Mutations in an antibody Fv modelled against the NikR nickel-binding domain

The target is the C-terminal nickel-binding domain of an archaeal NikR transcription factor.

Target sequence: MAASITISYERDATKGQISEIQHSFGDIISTFLHAHVDEDYCLEVIVVKGEADTIRKLVDAFRTNEYISQIKVSILKTPKKPST

Starting Fv: VH: QVQLQESGPGLVKPSETLSLTCTVSGGSISDDDALLGWIRQPPGKGLEWIGSIFPSGTEFYNPSLKSRVTISVDTSKNQFSLKMNSMTAADTAVYYCARHGQRTKRGEFVPNRNGFAYWGQGTLVTVSS VL: QSALTQPPSVSGAPGQRVAISCTGSSAKTGGNNKKHWYQQLPRTAPKLLIYGNDRRASGVPDRFSGSQSGTSASLVITGLQPEDEADYFCQSYDYIVLAWVFGTGTKVTVL

Backbone model:
């Protein structure tokens, strides 16, 4: 399964909580983009590939984090390779 | 206002299963922001978180209790439930259902999911040997 | 599971100031995570008092305040009143193991 997870969070999450959550799920994280939205908030897009249950646990770790103000998840089905 | 009420038997025999239900009023539990939990307190002692559940069915359990606890939700009845297997005298406690705080939105200063914003009145469960 | 450590009891006369500490053992369960505080009056359910270290819940008098410095959080009651005699619990969330952890509890006695 592949997905993109978009989160926005308070800059105080520079205490490392967001990074520590990502590190705990490093096996499924392919890449991420980090951007500043304004003085108080950051945006990250995290691209994941792995077991659906593991992706769900990462999403729920974000959903229960006190610094995360928004989360959006887009599930992607990997295209099947055409038969020759 | 959101209100929670526990229901179920007050007496359970050793080795049997506890089954409790929490009925929520004043708000729907089918909102994807709702996070619902169970906490217990032995008489004269402290609070212990048992587990929590999102209406979507995602479950969180206290690692020390996980092997014998199941939490479930019935959105059509606006209820969620606790089952705890293999009860012993050490499980005698007041059992509370609760709703966590909401997902924090930008600029909001409201109780969040890291705490318990609404509590039921509690129900005493005695395990009689 | 690691618990948040609180003194078993504190006491004060009416009008005095009392403080209750809440200290994590180390790790993420009690470290820099924000603390929540609950008041439990005799024979009643706990009630959210302070959330996010220092935010008062709706209807909580301003004589209750919370703060955190490092791994230790504090609940302070100024102008102590007889109705403040209760048990007080801190609580935190472990964002790595996804677990909610209560403190050991403190009985406040009004002399």

Numbering is sequential along each chain, and binder residues are marked VH or VL. All structures here are computed, and the effect of each mutation is inferred from a predicted interface rather than measured.

The starting design sits across two target helices and an adjoining loop. On one helix, VH F54 packs on target R63 and T64, VH F60 packs on D60 and T64, and VH T58 hydrogen-bonds to D60. VL Y93 and VL W100 also meet target T64, and VL L98 rests on A61. On the other helix, VL Y95 covers target Q17 and I21, VL I96 touches E20, and VL N33 hydrogen-bonds to Q17. At the loop, VL K34 lies against target E66 and Y67, and VH N114 hydrogen-bonds to E66. VH R113 sits near the like charge of target R63. Each trial is made on the working design, the best so far, and compared with it.

Trial 1. Predicted effect on affinity, VH T58E/VL Y95Q: detrimental. The variant has no reliable pose, so only the old contacts can guide interpretation. In CDR-H2, a glutamate would bring negative charge to where VH T58 hydrogen-bonds to target D60. In CDR-L3, glutamine removes the ring that covers target Q17 and I21. Either could account for the result.

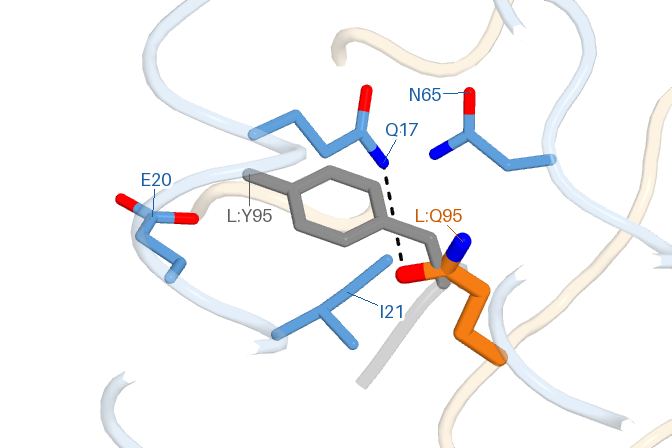
VL Y95Q beside target Q17, E20, I21 and N65, with the old side chain in gray, the new one in orange and target residues in blue. In every panel, a dashed line is a polar contact in that particular model; the description keeps to bonds found in a majority of the models.

Trial 2. The complex formed by the target and the binder bearing VH F54L/VL Y95F is likely looser than with the working design. Again the model cannot place the binder with confidence. Leucine takes away the flat CDR-H2 ring that lies on target R63 and T64, while phenylalanine keeps the ring at VL 95 and drops only its hydroxyl. The first is the bigger chemical change, but this trial does not separate them.

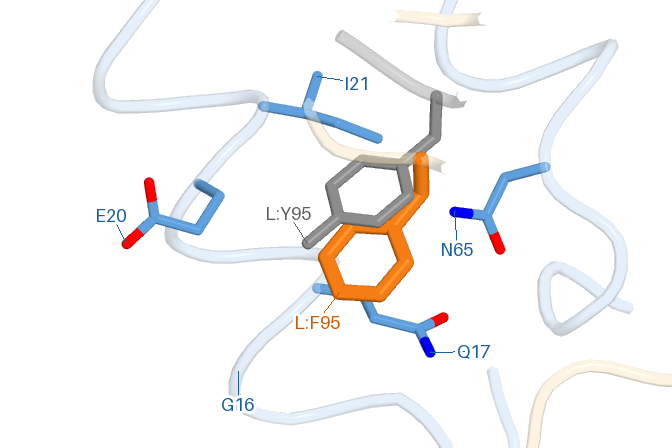
VL Y95F with target G16, Q17, E20, I21 and N65.

Trial 3. The VH T58S variant is predicted to bind the target more tightly than the working design. Threonine packs on target D60 and hydrogen-bonds to it; serine keeps that bond and also bonds to target R63. The pose shifts, and VL L98 gains packing on D60. Losing the methyl group probably lets the hydroxyl settle between the two charged side chains. VH T58S is carried forward.

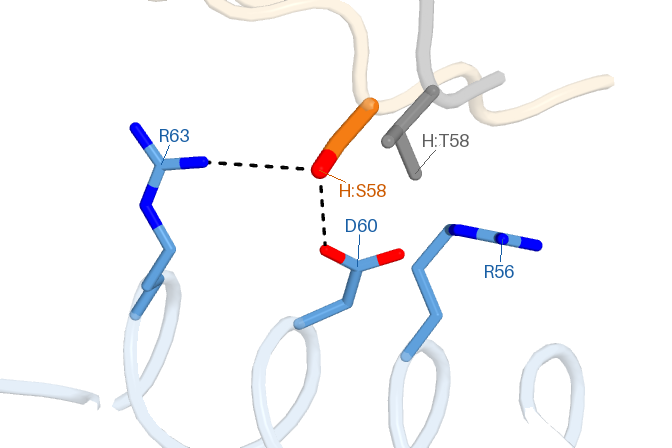
VH T58S with target R56, D60 and R63.

Trial 4. Introduced into the working design, VH F54V produces a large predicted loss in binding. No dependable pose emerges. Valine is hydrophobic but short and branched, and it probably cannot cover the stretch of target R63 and T64 that phenylalanine spans.

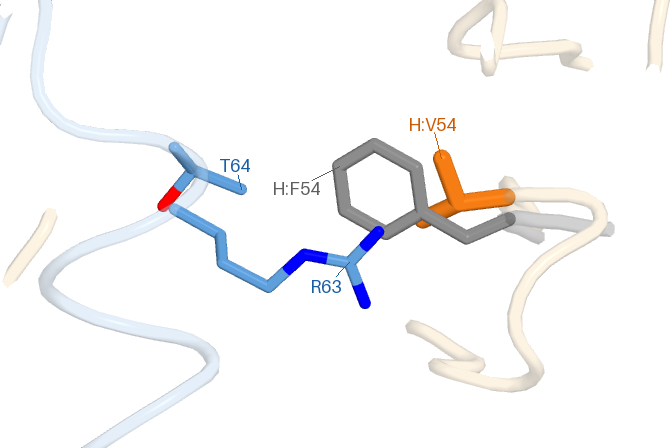
VH F54V near target R63 and T64, with the variant laid onto the earlier design's pose.

Trial 5. After VH F54Y, the binder is expected to show a loss in affinity relative to the working design, though a smaller one than with valine. Its placement is also uncertain. Tyrosine retains the ring that packs on target R63 and T64, so aromatic character alone seems insufficient. The added hydroxyl may lack room or a partner.

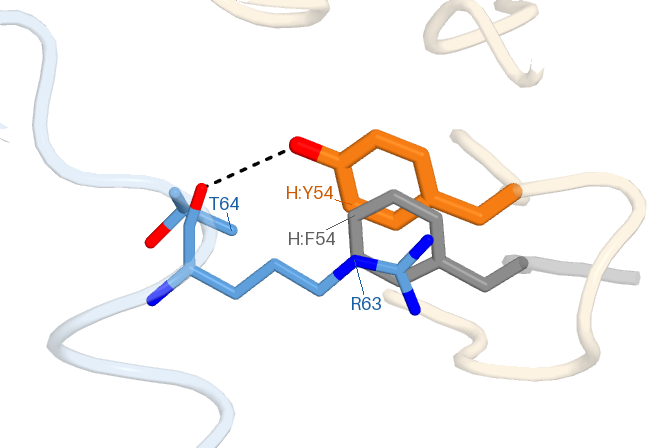
VH F54Y with target R63 and T64.

Trial 6. Predicted effect on affinity, VH F54L/VH K105R: strongly detrimental. The model settles on no trustworthy arrangement. VH K105, in CDR-H3, has no stable target contact, and arginine preserves its charge. Suspicion therefore falls on the ring lost from target R63 and T64, in keeping with the other VH 54 variants, although leucine is not tested alone.

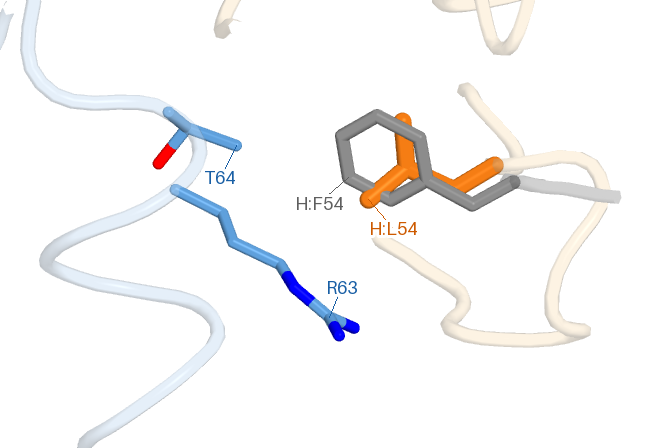
VH F54L with target R63 and T64.

Trial 7. The complex with the binder bearing VL K34R/VL Y95F is likely looser than with the working design. In the working design, VL K34 of CDR-L1 forms a salt bridge with target E66, and VL Y95 hydrogen-bonds to target E20 while packing on Q17, E20 and I21. Phenylalanine cannot make that hydrogen bond, and arginine changes the shape of the positive group. Both changes are conservative, and without a credible pose the cause stays open.

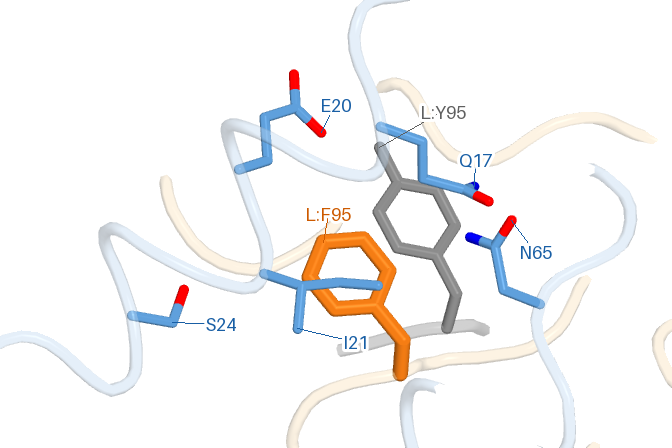
VL Y95F with target Q17, E20, I21, S24 and N65.

Trial 8. The VL N33S/VL K34R variant is predicted to bind more tightly than the working design. Serine at VL 33 only grazes target Q17, as asparagine does by this stage. Arginine at VL 34 gives up the lysine's salt bridge with target E66 but packs on both E66 and Y67 and hydrogen-bonds to Y67. VL I96 also gains packing on target I21. The broad guanidinium group may suit this loop, yet the same arginine appears in trial 7, so the credit belongs to the pair. Both mutations are carried forward.

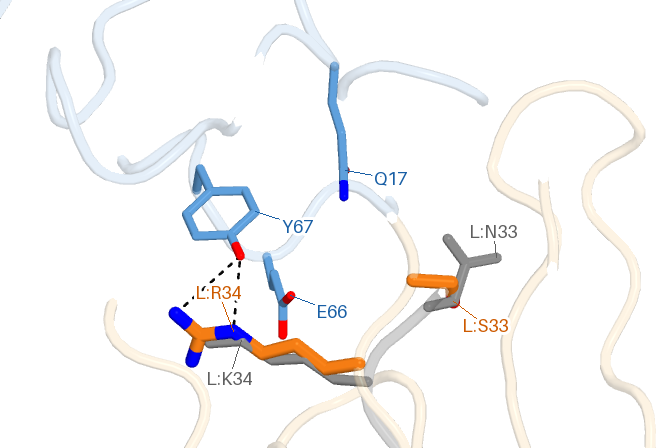
VL N33S and VL K34R with target Q17, E66 and Y67.

Trial 9. Introduced into the working design, VL Y95K produces a large predicted loss in binding. Tyrosine lies across target Q17, E20 and I21, whereas lysine holds no lasting contact, even with the acidic E20 available. The pose shifts: VL I96 leaves target E20 and I21, and VL L98 leaves D60. New CDR-H3 contacts, including a salt bridge from VH R106 to target D38, do not compensate. This patch appears to need a ring's surface more than a complementary charge.

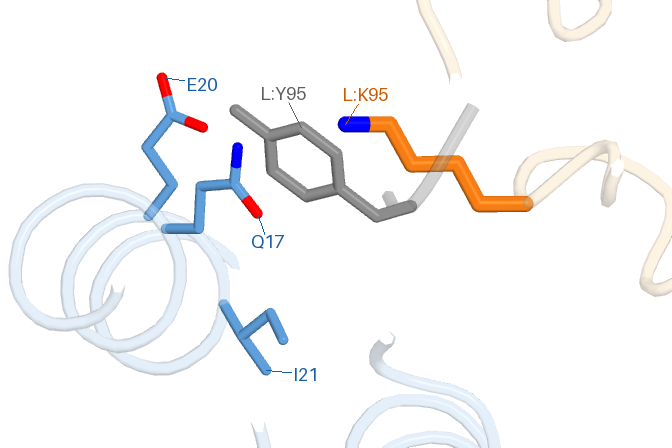
VL Y95K with target Q17, E20 and I21.

Trial 10. After VL Y93H, the binder is expected to show a gain in affinity over the working design. In CDR-L3, histidine keeps the tyrosine's packing on target T64 but not its hydrogen bond in this model, and VL I96 loses its packing on target E20 and I21. The contacts do not explain the improvement; a smaller ring may simply fit better among the aromatic residues around T64. VL Y93H is carried forward.

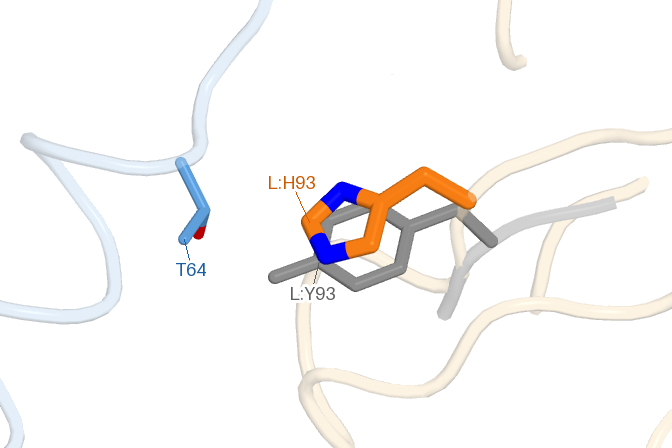
VL Y93H with target T64.

Trial 11. Predicted effect on affinity, VH F60H/VL L98I: detrimental. Histidine at VH 60 adds a hydrogen bond to target D60 but loses the phenylalanine's packing on T64. Isoleucine at VL 98 keeps the leucine's contacts with target D60 and A61 and extends to T64, while VL I96 returns to E20 and I21. The added contacts thus bring no benefit. A more polar ring at VH 60 may be the cost, but neither mutation is isolated.

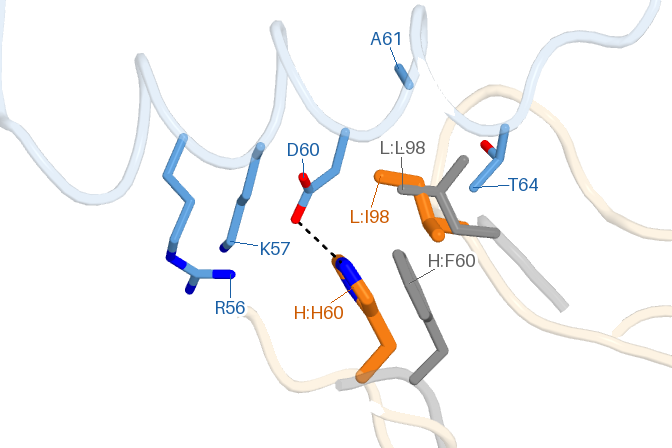
VH F60H and VL L98I with target R56, K57, D60, A61 and T64.

Trial 12. The complex with the binder bearing VL Y95F is likely no different from that with the working design. Phenylalanine preserves the packing on target Q17, E20 and I21 and loses the hydrogen bond to E20, which suggests that the ring does most of the work. This mutation alone may therefore not explain trials 2 and 7, though those start from earlier designs. Tyrosine stays.

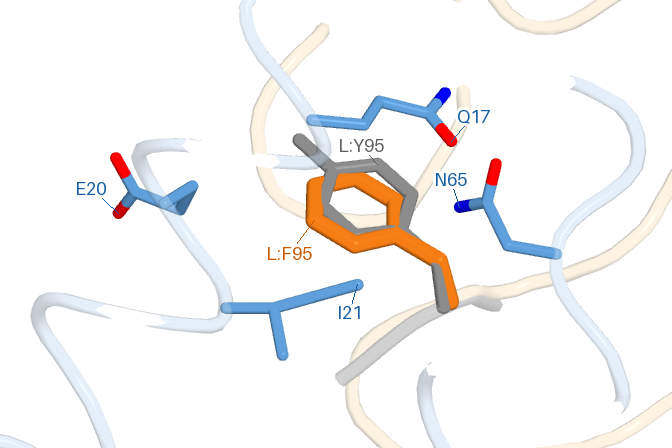
VL Y95F with target Q17, E20, I21 and N65.

Trial 13. The VH F109L variant is predicted to bind about as tightly as the working design. This CDR-H3 phenylalanine only brushes target S69 and Q70, and leucine makes no persistent contact. The ring seems to contribute little, and the working design is unchanged.

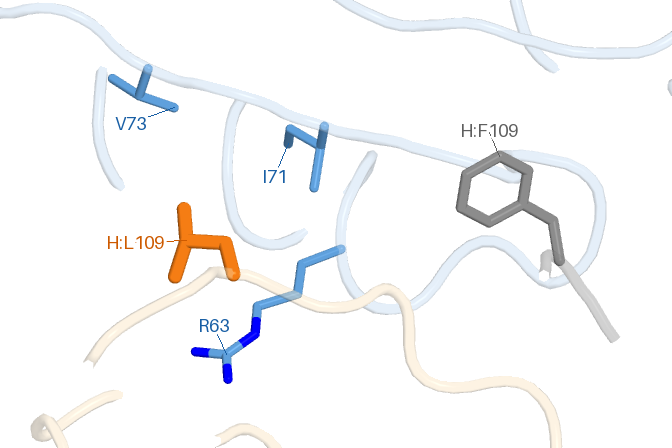
VH F109L with target R63, I71 and V73, the old binder laid onto the new pose.

Trial 14. Introduced into the working design, VH F60R/VH R113T produces a large predicted loss in binding. Arginine at VH 60 trades packing on target D60 and T64 for a salt bridge with D60. VH 113 stays marginal, moving from the edge of target I68 and S69 to that of E66. VH F54 and VH S56 pick up contacts with target D60, but R63 loses both the VH F54 ring and its salt bridge with VH D33, and VL W100 leaves T64. The new charge pair may pull CDR-H2 out of position, although the threonine could also contribute.

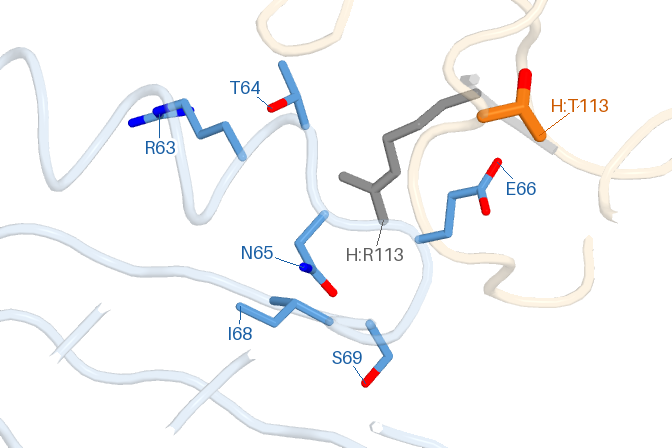
VH R113T with target R63, T64, N65, E66, I68 and S69.

Trial 15. After VH N114S/VH G115L, the binder is expected to show a gain in affinity over the working design. Neither original CDR-H3 residue holds a steady target contact at this point. Serine now packs on target E66, while leucine stays off the target. The pose shifts so that VH N112 hydrogen-bonds to the E66 backbone and VL R34 forms a salt bridge with E66, while VH F60 slips off T64. Replacing glycine may stiffen the loop, but the two effects cannot be separated. Both mutations are carried forward.

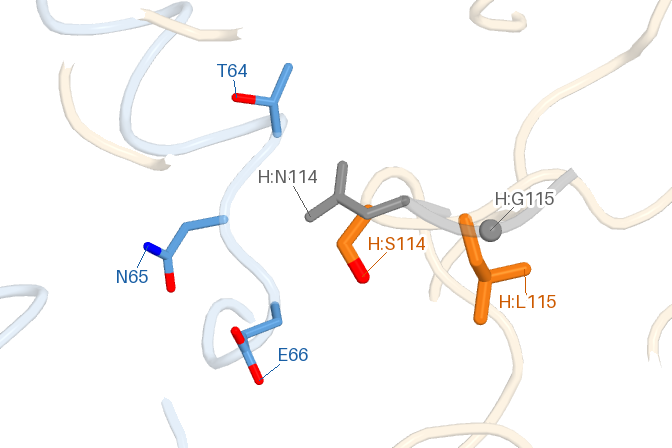
VH N114S and VH G115L with target T64, N65 and E66.

Trial 16. Predicted effect on affinity, VH S56T/VH R106F: essentially none. Threonine keeps the serine's CDR-H2 hydrogen bond to target R63, and phenylalanine packs on target S8, where the CDR-H3 arginine has no regular partner. VL H93 gains a hydrogen bond to the target T64 backbone, while VL R34 loses its salt bridge with E66. These changes may offset each other, and neither mutation is kept.

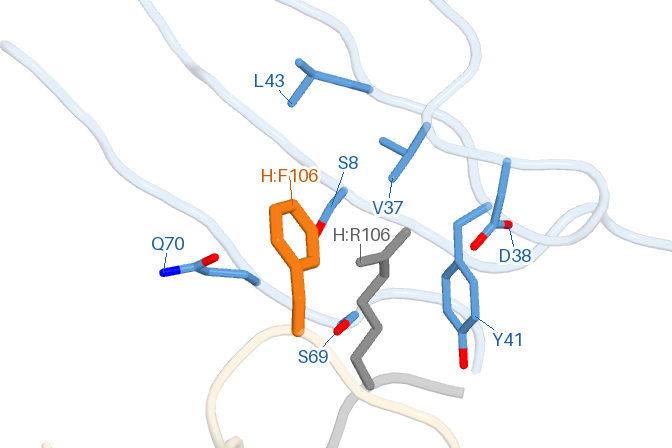
VH R106F with target S8, V37, D38, Y41, L43, S69 and Q70.

Trial 17. The complex with the binder bearing VH F109R/VL Y95T is likely much looser than with the working design. Neither residue at VH 109 engages the target steadily. Threonine at VL 95 abandons target Q17, E20 and I21 and touches N65 instead. VL R34 loses its salt bridges with target E10 and E66, and VH S114 leaves E66; new hydrogen bonds from CDR-H3 to E10 and the E66 backbone do not make up for this. The missing ring at VL 95 is the likelier cause, given trial 9, though it is not isolated here.

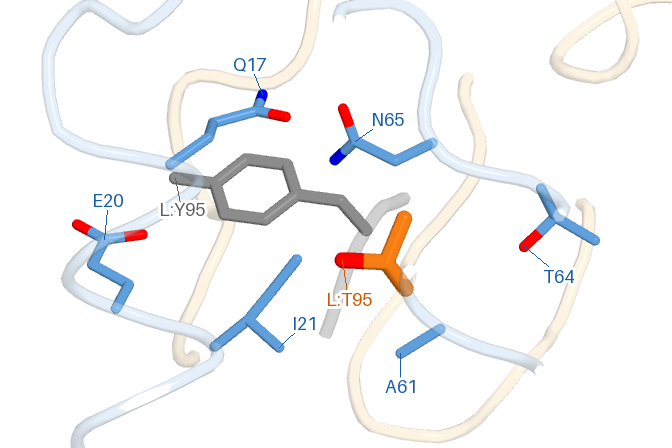
VL Y95T with target Q17, E20, I21, A61, T64 and N65.

The best design overall comes from trial 15 and carries VH T58S/N114S/G115L and VL N33S/K34R/Y93H. Its interface is modelled with confidence, and it is predicted to bind far better than the start.

Final Fv: VH: QVQLQESGPGLVKPSETLSLTCTVSGGSISDDDALLGWIRQPPGKGLEWIGSIFPSGSEFYNPSLKSRVTISVDTSKNQFSLKMNSMTAADTAVYYCARHGQRTKRGEFVPNRSLFAYWGQGTLVTVSS VL: QSALTQPPSVSGAPGQRVAISCTGSSAKTGGNSRKHWYQQLPRTAPKLLIYGNDRRASGVPDRFSGSQSGTSASLVITGLQPEDEADYFCQSHDYIVLAWVFGTGTKVTVL

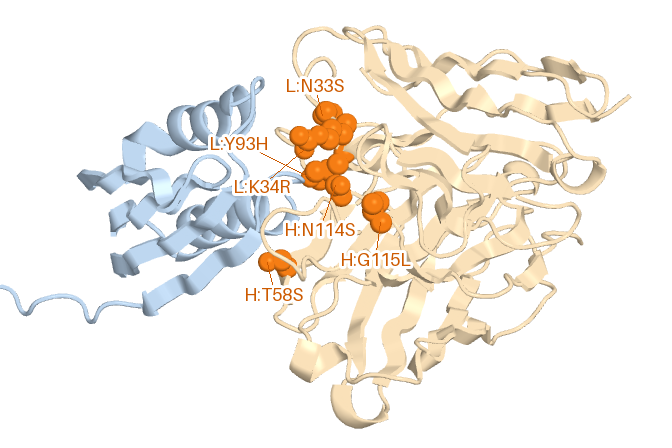
The whole final complex, with the target in pale blue, the binder in pale orange and the side chains that differ from the start as orange spheres.

On the target helix bearing D60, R63 and T64, the predictions favor rings supported by small polar groups. VH 54 prefers phenylalanine over R63 and T64, and VH 58 prefers serine, which bonds to D60 and R63. VH D33 and VH S56 also hold R63. VH F60 and VL L98 cover D60, while VL W100 and the compact VL H93 pack on T64, the histidine also hydrogen-bonding to it in the final model.

Over target Q17, E20 and I21, the predictions favor an aromatic ring at VL 95, either tyrosine or phenylalanine. At the E66 and Y67 loop, they favor VL R34 together with VL S33, the arginine also reaching target E10, and VH S114 together with VH L115, with VH N112 bonding to the loop's backbone.

The models argue against replacing VH F54, even with tyrosine, and against removing the ring at VL 95. Polar residues at VH 60 and an acid at VH 58 also look unfavorable, though these are seen only alongside other mutations. Against this target, a new hydrogen bond or salt bridge is not predicted to repay the loss of a well-seated ring.